# Side-chain chemistry of a minibinder against a bacterial YHS domain protein

This site on a bacterial YHS domain protein mixes aromatic and aliphatic side chains with polar groups and lysines. A binder must cover the greasy surface without stripping water from polar atoms for which it offers no partner.

Target sequence: MKKAIMILTFLVLGLTTALKAQEKEIFQTEDGAIKGYDVVAYFKENKAVKGNKDFSYDWNGAKWYFSSKENMKAFKASPDKYAPQYGGYCAFGYAQGHASPTEPDVFSVIDGKLYLNYNQKVQQMWTKDIPGFIIKADKNYKVEKEKKKDN

Starting design, an 88-residue helical minibinder: SEYLRRLQELGEELLEEFRQERRRRLAQGVPIEEILSNEGLEQREEYMVRQVHEQLGPPETEEQEDDMMTMIFQFLMLFHAEGMALAQ

Structure prediction before any mutation:
Amino acid sequence: MKKAIMILTFLVLGLTTALKAQEKEIFQTEDGAIKGYDVVAYFKENKAVKGNKDFSYDWNGAKWYFSSKENMKAFKASPDKYAPQYGGYCAFGYAQGHASPTEPDVFSVIDGKLYLNYNQKVQQMWTKDIPGFIIKADKNYKVEKEKKKDN
Amino acid sequence: SEYLRRLQELGEELLEEFRQERRRRLAQGVPIEEILSNEGLEQREEYMVRQVHEQLGPPETEEQEDDMMTMIFQFLMLFHAEGMALAQ
Repeated sequence: MKKAIMILTFLVLGLTTALKAQEKEIFQTEDGAIKGYDVVAYFKENKAVKGNKDFSYDWNGAKWYFSSKENMKAFKASPDKYAPQYGGYCAFGYAQGHASPTEPDVFSVIDGKLYLNYNQKVQQMWTKDIPGFIIKADKNYKVEKEKKKDN
Repeated sequence: SEYLRRLQELGEELLEEFRQERRRRLAQGVPIEEILSNEGLEQREEYMVRQVHEQLGPPETEEQEDDMMTMIFQFLMLFHAEGMALAQ
């Protein structure tokens, strides 16, 4: 009964996620991918660093900004190395079956991969079982990508 | 658990309250961009926490706190997704 109630809630959210199949692959605002933050800096500096309009690169349907020409060149050479998991949508959100916005300063770099979260409270839930939530998010993200391909 | 059931019922009520408020603001001519603001999402999250505390009491365990926050996040994101669809 308790699990049935939660399963029903997830089914509704799953249908909403299917309706959001038209959502952009990369989380972006008018400030660019990941609210204009330099995704290379998460790896090199372990902090959120806002990008500069002078250092940009168009990739995967979004405009990416960097805090230096060096970081821009690094991203251009290996975008998949530095791009966040799940298109930069909330990792915990994808574990729950939906694409959710993120805050640039709420992040984790784990095993060479960048994960973002909606806010600090959601990140606290995320950190309670990161390996388990990654498994769920990877599964849900793969299903979402396959549905987009079939449309 | 009875706490999870009460959370689900309250979340559904608050979601409908947010939908009615959005309909009223749209009818009053408020731009959809203002209704979709991130500040509004934060205020709604805080409001939902207050409503849980007032109607069900503060969470008494870590499990209850996790259930409360997970439920709030799910309903808030459903509301947000519905708003994004309306903006298209």

Nothing here is measured at the bench; all structures and effects on binding come from computation. Each round mutates the template, meaning the best design so far. Target residues are labelled as such, and all other residues belong to the binder.

## Helix 4 and its neighbor on helix 3

Round 1 makes D66Q/Q74N on helix 4. D66 forms a salt bridge with target K128, and Q74 hydrogen-bonds to target Q96. The binder bearing both mutations is predicted to stick far better than the start and becomes the template. Q66 only grazes target M125 and K128, while N74 rests against target Q96 and hydrogen-bonds to target H98. As the binder shifts, T70 meets target F92 and E45 loses its hydrogen bond to target N119. The shorter amide may let the helix seat better, although neither mutation is tested alone.

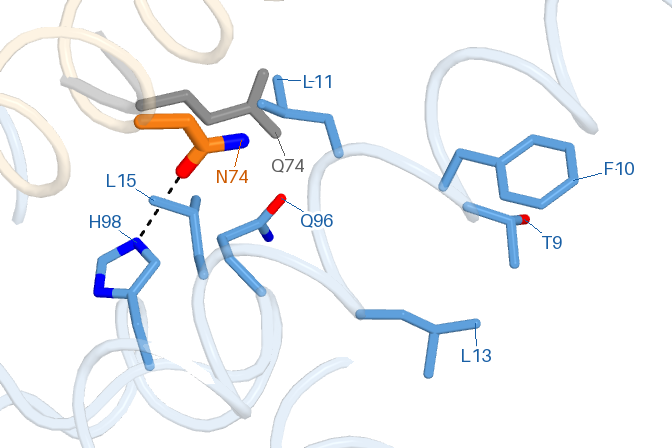
Q74N is shown near target Q96 and H98, with the old side chain gray, the new one orange and target residues blue. Here and below, any dashes link polar atoms that lie close in one sampled model; only those that persist from model to model count as bonds in the text.

Round 2 introduces E45V on helix 3, where the glutamate now pairs with target K121. In this variant, predicted recognition of the target is far poorer. The binder cannot be placed with confidence, so its new contacts are uncertain. Valine is short and uncharged, and the loss probably reflects the missing salt bridge.

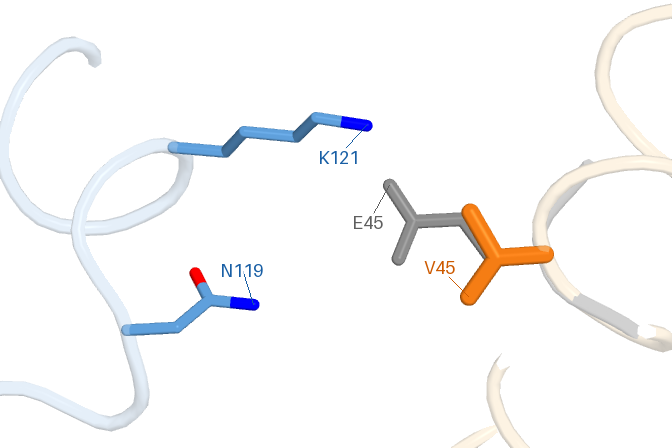
E45V is shown near target N119 and K121, with the variant laid onto the earlier design's pose.

Round 3 tries N74E/F75I, replacing the contacts of N74 with target Q96 and H98 and of F75 with target L11. Modelled binding holds about steady, and the template is kept. E74 preserves both asparagine contacts, whereas I75 has no lasting partner. Nearby packing rearranges, with M77 replacing T70 and F73 against target F92. Position 74 appears able to use either an amide or a carboxylate to engage the histidine.

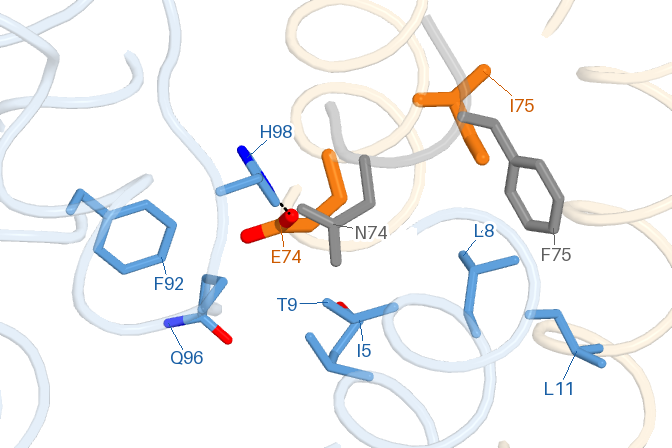
N74E/F75I is shown with target residues including L11, F92, Q96 and H98.

Round 4 makes T70S at the threonine lying against target F92. Once it is in the sequence, affinity is expected to be far lower. The binder moves, and serine only brushes target F92, Q96 and M125. Both side chains carry a hydroxyl, so the likely cause is the loss of the methyl group beside the aromatic ring.

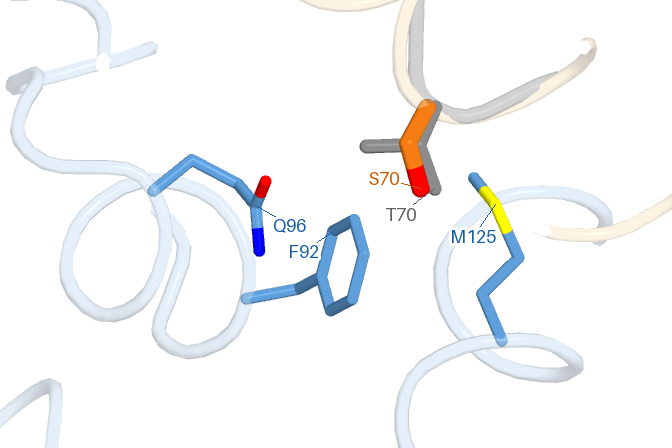
T70S is shown beside target F92, Q96 and M125.

## The ends of helix 4

Round 5 combines L78E/A85R. L78 touches target L15, and A85 has no stable contact. The binder bearing this pair is predicted to stick about as well as the template, which stays. Neither new side chain engages the target consistently, but a shift brings H80 against target P101. That gain may offset the lost leucine contact.

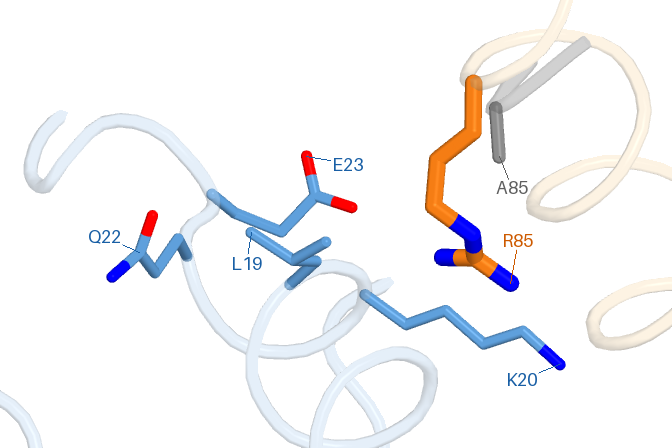
A85R is shown with target L19, K20, Q22 and E23.

Round 6 makes E62K/F75Y, where E62 forms a salt bridge with target K128 and F75 lies against target L11. Computed recognition is far poorer in this variant. Neither replacement holds a contact. Putting lysine opposite lysine is a plausible cause, especially as round 3 tolerates losing F75, but a penalty from tyrosine cannot be excluded.

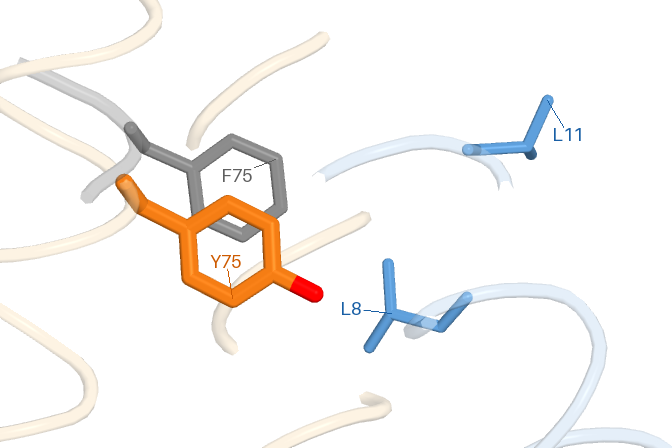
F75Y is shown near target L8 and L11.

## The face around target Y118, V122 and P101

Round 7 tries F73S/N74G. F73 nestles among target F92, G93, H98, Y118 and V122, and N74 engages target Q96 and H98. Binding drops sharply in the model. S73 barely reaches target V122, and G74 skims target L11 and L15. T70 leaves target F92, and new contacts from M77 and H80 do not compensate. Lost aromatic packing, a lost hydrogen bond and glycine's tendency to loosen helices could all contribute.

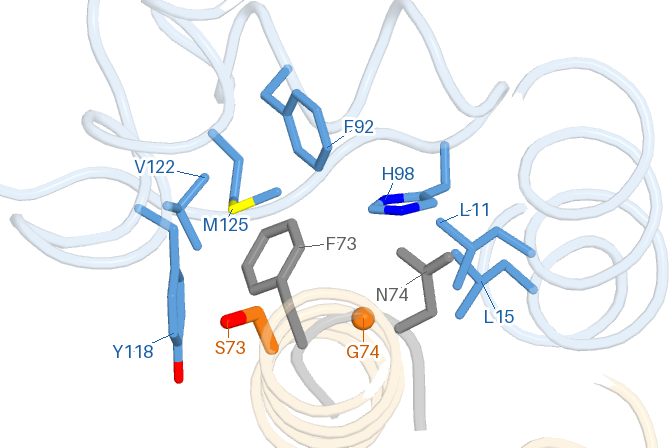
F73S/N74G is shown with target residues including F92, H98, Y118 and V122.

Round 8 makes L41E/Q66D. L41 on helix 3 lightly touches target Y118, as Q66 does target M125 and K128. With both mutations in place, predicted affinity is higher, and this design becomes the template. E41 lies against target Y118 and hydrogen-bonds to it, while D66 restores the salt bridge to target K128. F73 moves from target F92 and G93 toward target K121 and M125, and M77 takes up target F92. Either new polar contact could explain the gain.

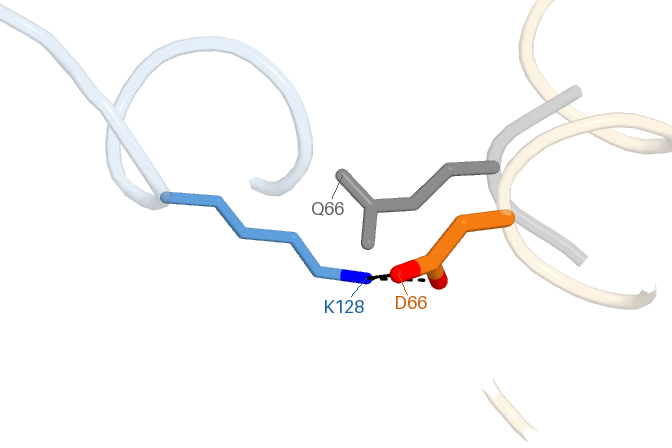
Q66D is shown opposite target K128.

Round 9 introduces M84A late in helix 4, where methionine covers target F27 and P101. The binder bearing alanine is predicted to stick less well than the template. It shifts, and A84 makes no persistent contact. A single methyl group is probably too short to reach this nonpolar patch.

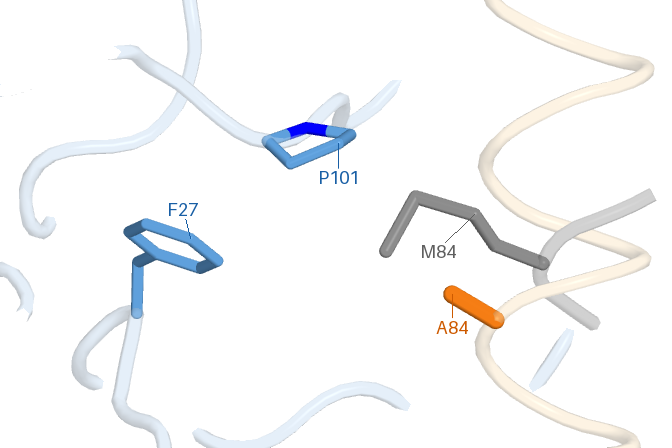
M84A is shown beside target F27 and P101.

Round 10 combines F73Q/M84F. F73 now contacts target K121, V122 and M125, and M84 contacts target F27 and P101. In this variant, modelled recognition is poorer. F84 retains both partners, while Q73 keeps target K121 and M125 but loses target V122. A polar amide may suit that greasy surface less well than a ring, though F84 could share the blame.

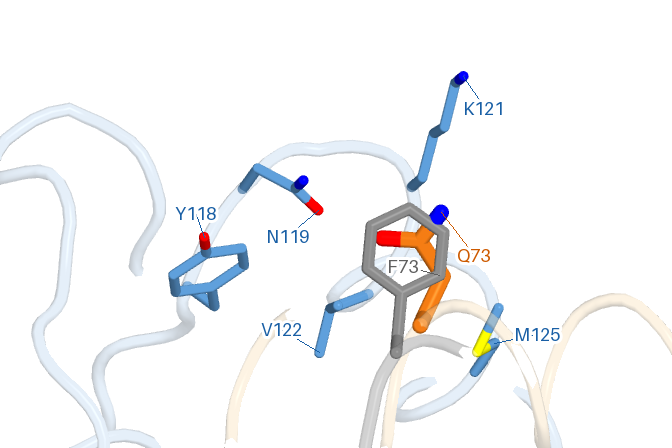
F73Q is shown with target Y118, N119, K121, V122 and M125.

## The amino terminus and helix 1

Round 11 tries S1E/E12I. The terminal S1 grazes target K3, and E12 on helix 1 has no regular partner. Computed binding is essentially level, so the template stays. E1 forms a salt bridge with target K2, and I12 remains unengaged. An ion pair between chain ends may be too mobile and water-exposed to add much.

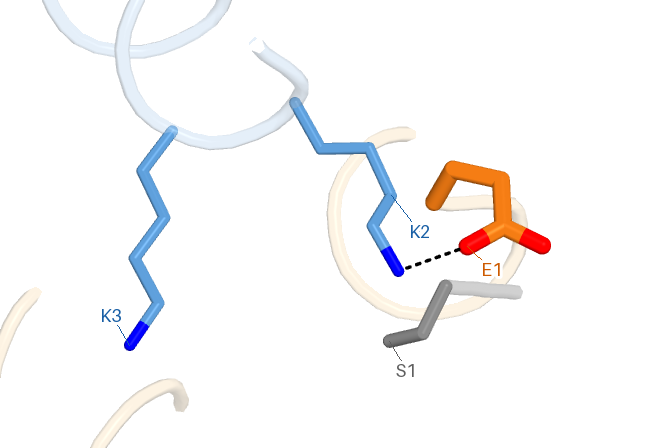
S1E is shown near target K2 and K3.

Round 12 makes L4E, replacing a helix 1 leucine that rests on target K3 and A4. Once glutamate is present, expected affinity is about unchanged, and the mutation is not carried forward. E4 has no sustained contact, suggesting that this peripheral packing contributes little.

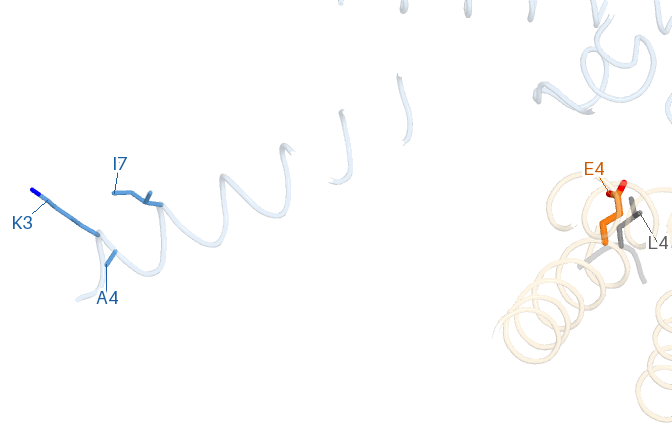
L4E is shown with target K3, A4 and I7.

## Position 81 and the charged side chains

Round 13 makes D66Q/A81F on helix 4. D66 pairs with target K128, and A81 sits just within reach of target L19, A99 and P101. The resulting binder is predicted to stick about as well as the template, which is retained. Q66 touches target M125 and K128 and hydrogen-bonds to the methionine's backbone. F81 lies against target L19 and S100, and the central packing rearranges. These contacts may balance the lost salt bridge.

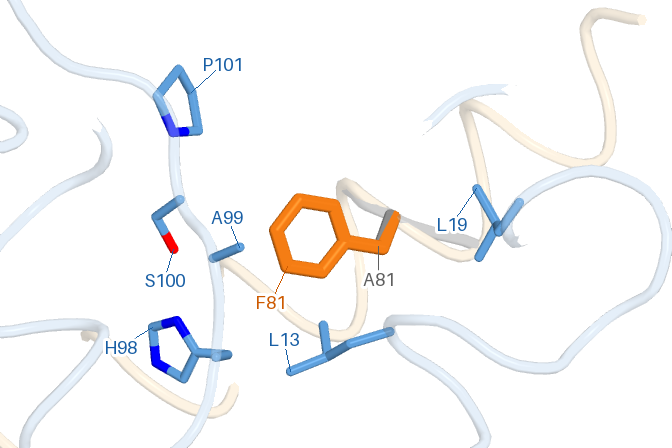
A81F is shown near target L19, A99, S100 and P101, with the old binder laid onto the new pose.

Round 14 combines A81L/E82R, changing the same alanine and a glutamate that brushes target L19. Predicted recognition in this variant is far poorer. L81 only skims target Q22 and A99, and R82 finds no steady partner. F73 replaces M77 on target F92, while E62 pairs with target K128. The contacts do not clearly explain the loss, and bulk alone seems insufficient given that round 13 accommodates F81.

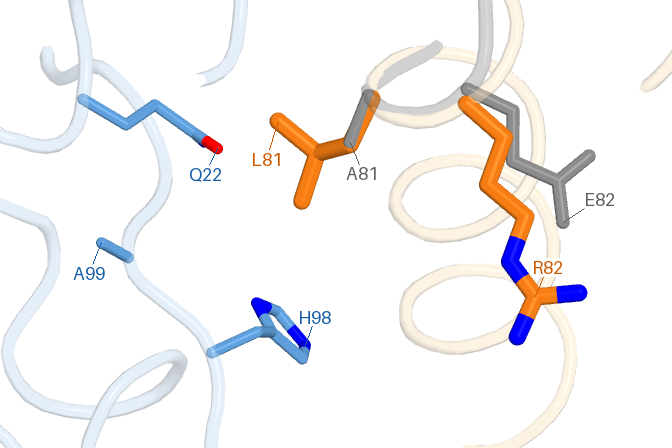
A81L/E82R is shown near target Q22, H98 and A99, with the old binder laid onto the new pose.

Round 15 tries E45R/A81G, altering the salt-bridge partner of target K121 and the lightly engaged alanine. Binding falls steeply, according to the model. The binder adopts a different pose, with R45 close to the like charge of target K121 and G81 without a stable contact. Repulsion is a likely cause, consistent with the preference for glutamate in round 2, although glycine may also weaken helix 4.

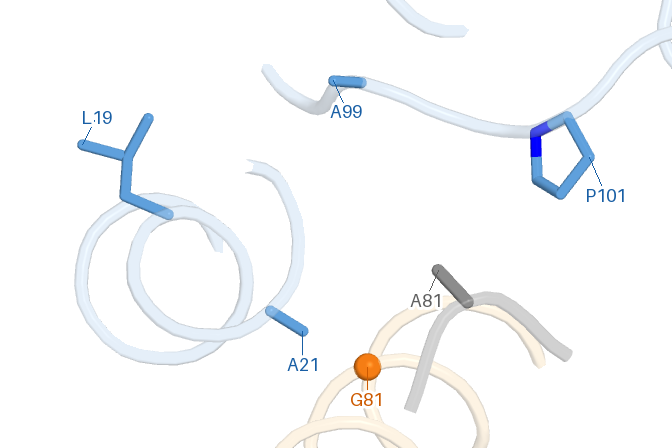
A81G is shown with target L19, A21, A99 and P101.

## Side chains facing target H98 and Y118

Round 16 makes L78I, where leucine touches target L15 and H98. Once isoleucine is in the sequence, predicted affinity is higher, making this the template. The binder shifts, and I78 keeps only target H98. A shorter list of partners does not explain the gain, but branching nearer the backbone may fit the histidine ring better.

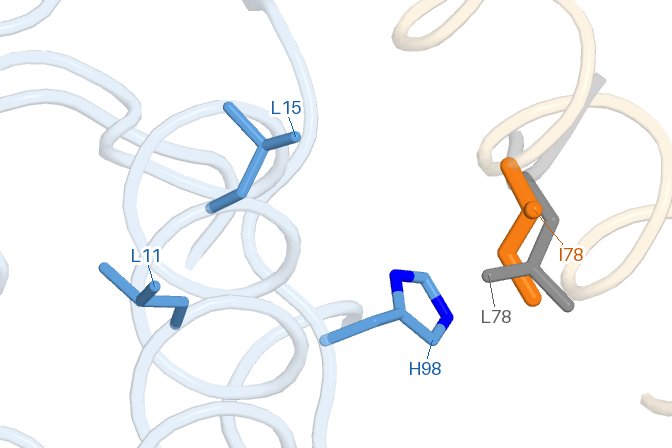
L78I is shown beside target L11, L15 and H98.

Round 17 combines E41F/F75V. E41 touches and hydrogen-bonds to target Y118, while F75 by now has no consistent contact. The binder bearing both is predicted to stick better and becomes the template. F41 lies against target Y118, V75 stays unengaged, and E45 adds packing against target K121. Ring-to-ring contact may serve better than a hydrogen bond that requires partly dehydrating a carboxylate, though the contribution of V75 is not separated.

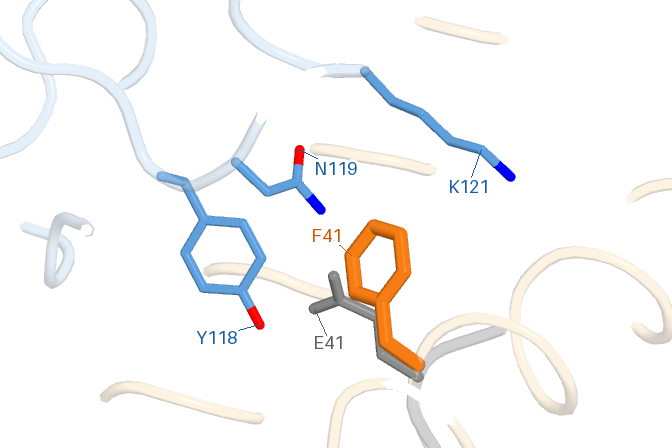
E41F is shown near target Y118, N119 and K121, with the old binder laid onto the new pose.

Round 18 makes R19V/I78L. R19 on helix 1 grazes target G14 and T16, and I78 rests on target H98. In this variant, computed recognition is poorer. V19 has no lasting contact, L78 touches target F10 and H98, and E82 gains target L19. The result fits the preference for isoleucine in round 16, although R19V may also matter.

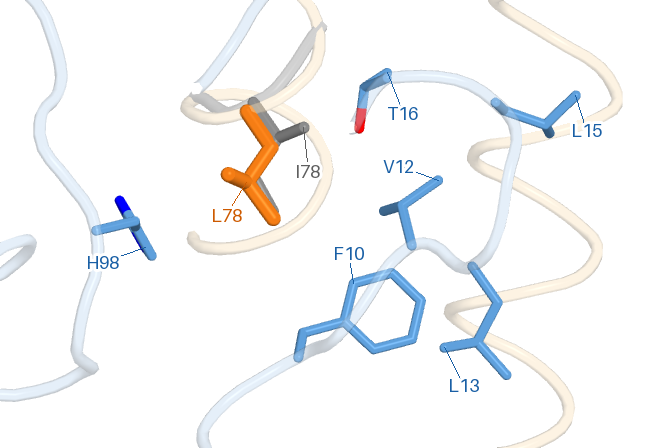
I78L is shown with target residues including F10, L15 and H98.

## The whole interface

The best design comes from round 17 and is predicted to bind far better than the start, with a confidently modelled interface. Its net mutations are L41F/Q74N/F75V/L78I.

Final sequence: SEYLRRLQELGEELLEEFRQERRRRLAQGVPIEEILSNEGFEQREEYMVRQVHEQLGPPETEEQEDDMMTMIFNVLMIFHAEGMALAQ

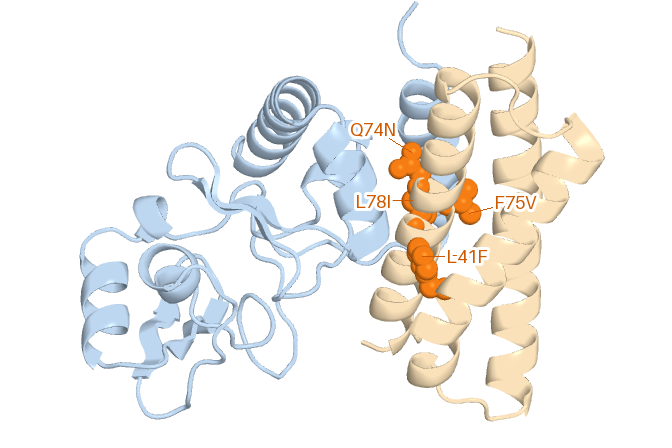
The final complex shows the target in pale blue and the binder in pale orange, with side chains that differ from the start as orange spheres.

The predictions favor a largely nonpolar face on helix 4. It places threonine at 70 against target F92, phenylalanine at 73 against target K121, V122 and M125, and isoleucine at 78 against target H98. Position 84 favors a side chain long enough to reach target F27 and P101. M77 and H80 also contact the target, though neither is varied. On helix 3, an aromatic residue at 41 appears to suit target Y118.

Around this face, the predictions favor an acid at 45 for target K121 and a hydrogen-bonding asparagine or glutamate at 74 for target H98. Aspartate at 66 pairs with target K128, although glutamine is tolerated in combination, and positions 1, 4 and 12 look permissive. The predictions argue against trimming 70 or 84 and against removing the acid at 45. On the weaker evidence of paired mutations, they also disfavor polar residues at 73, glycine in helix 4, A81L/E82R and positive charges facing the target's lysines.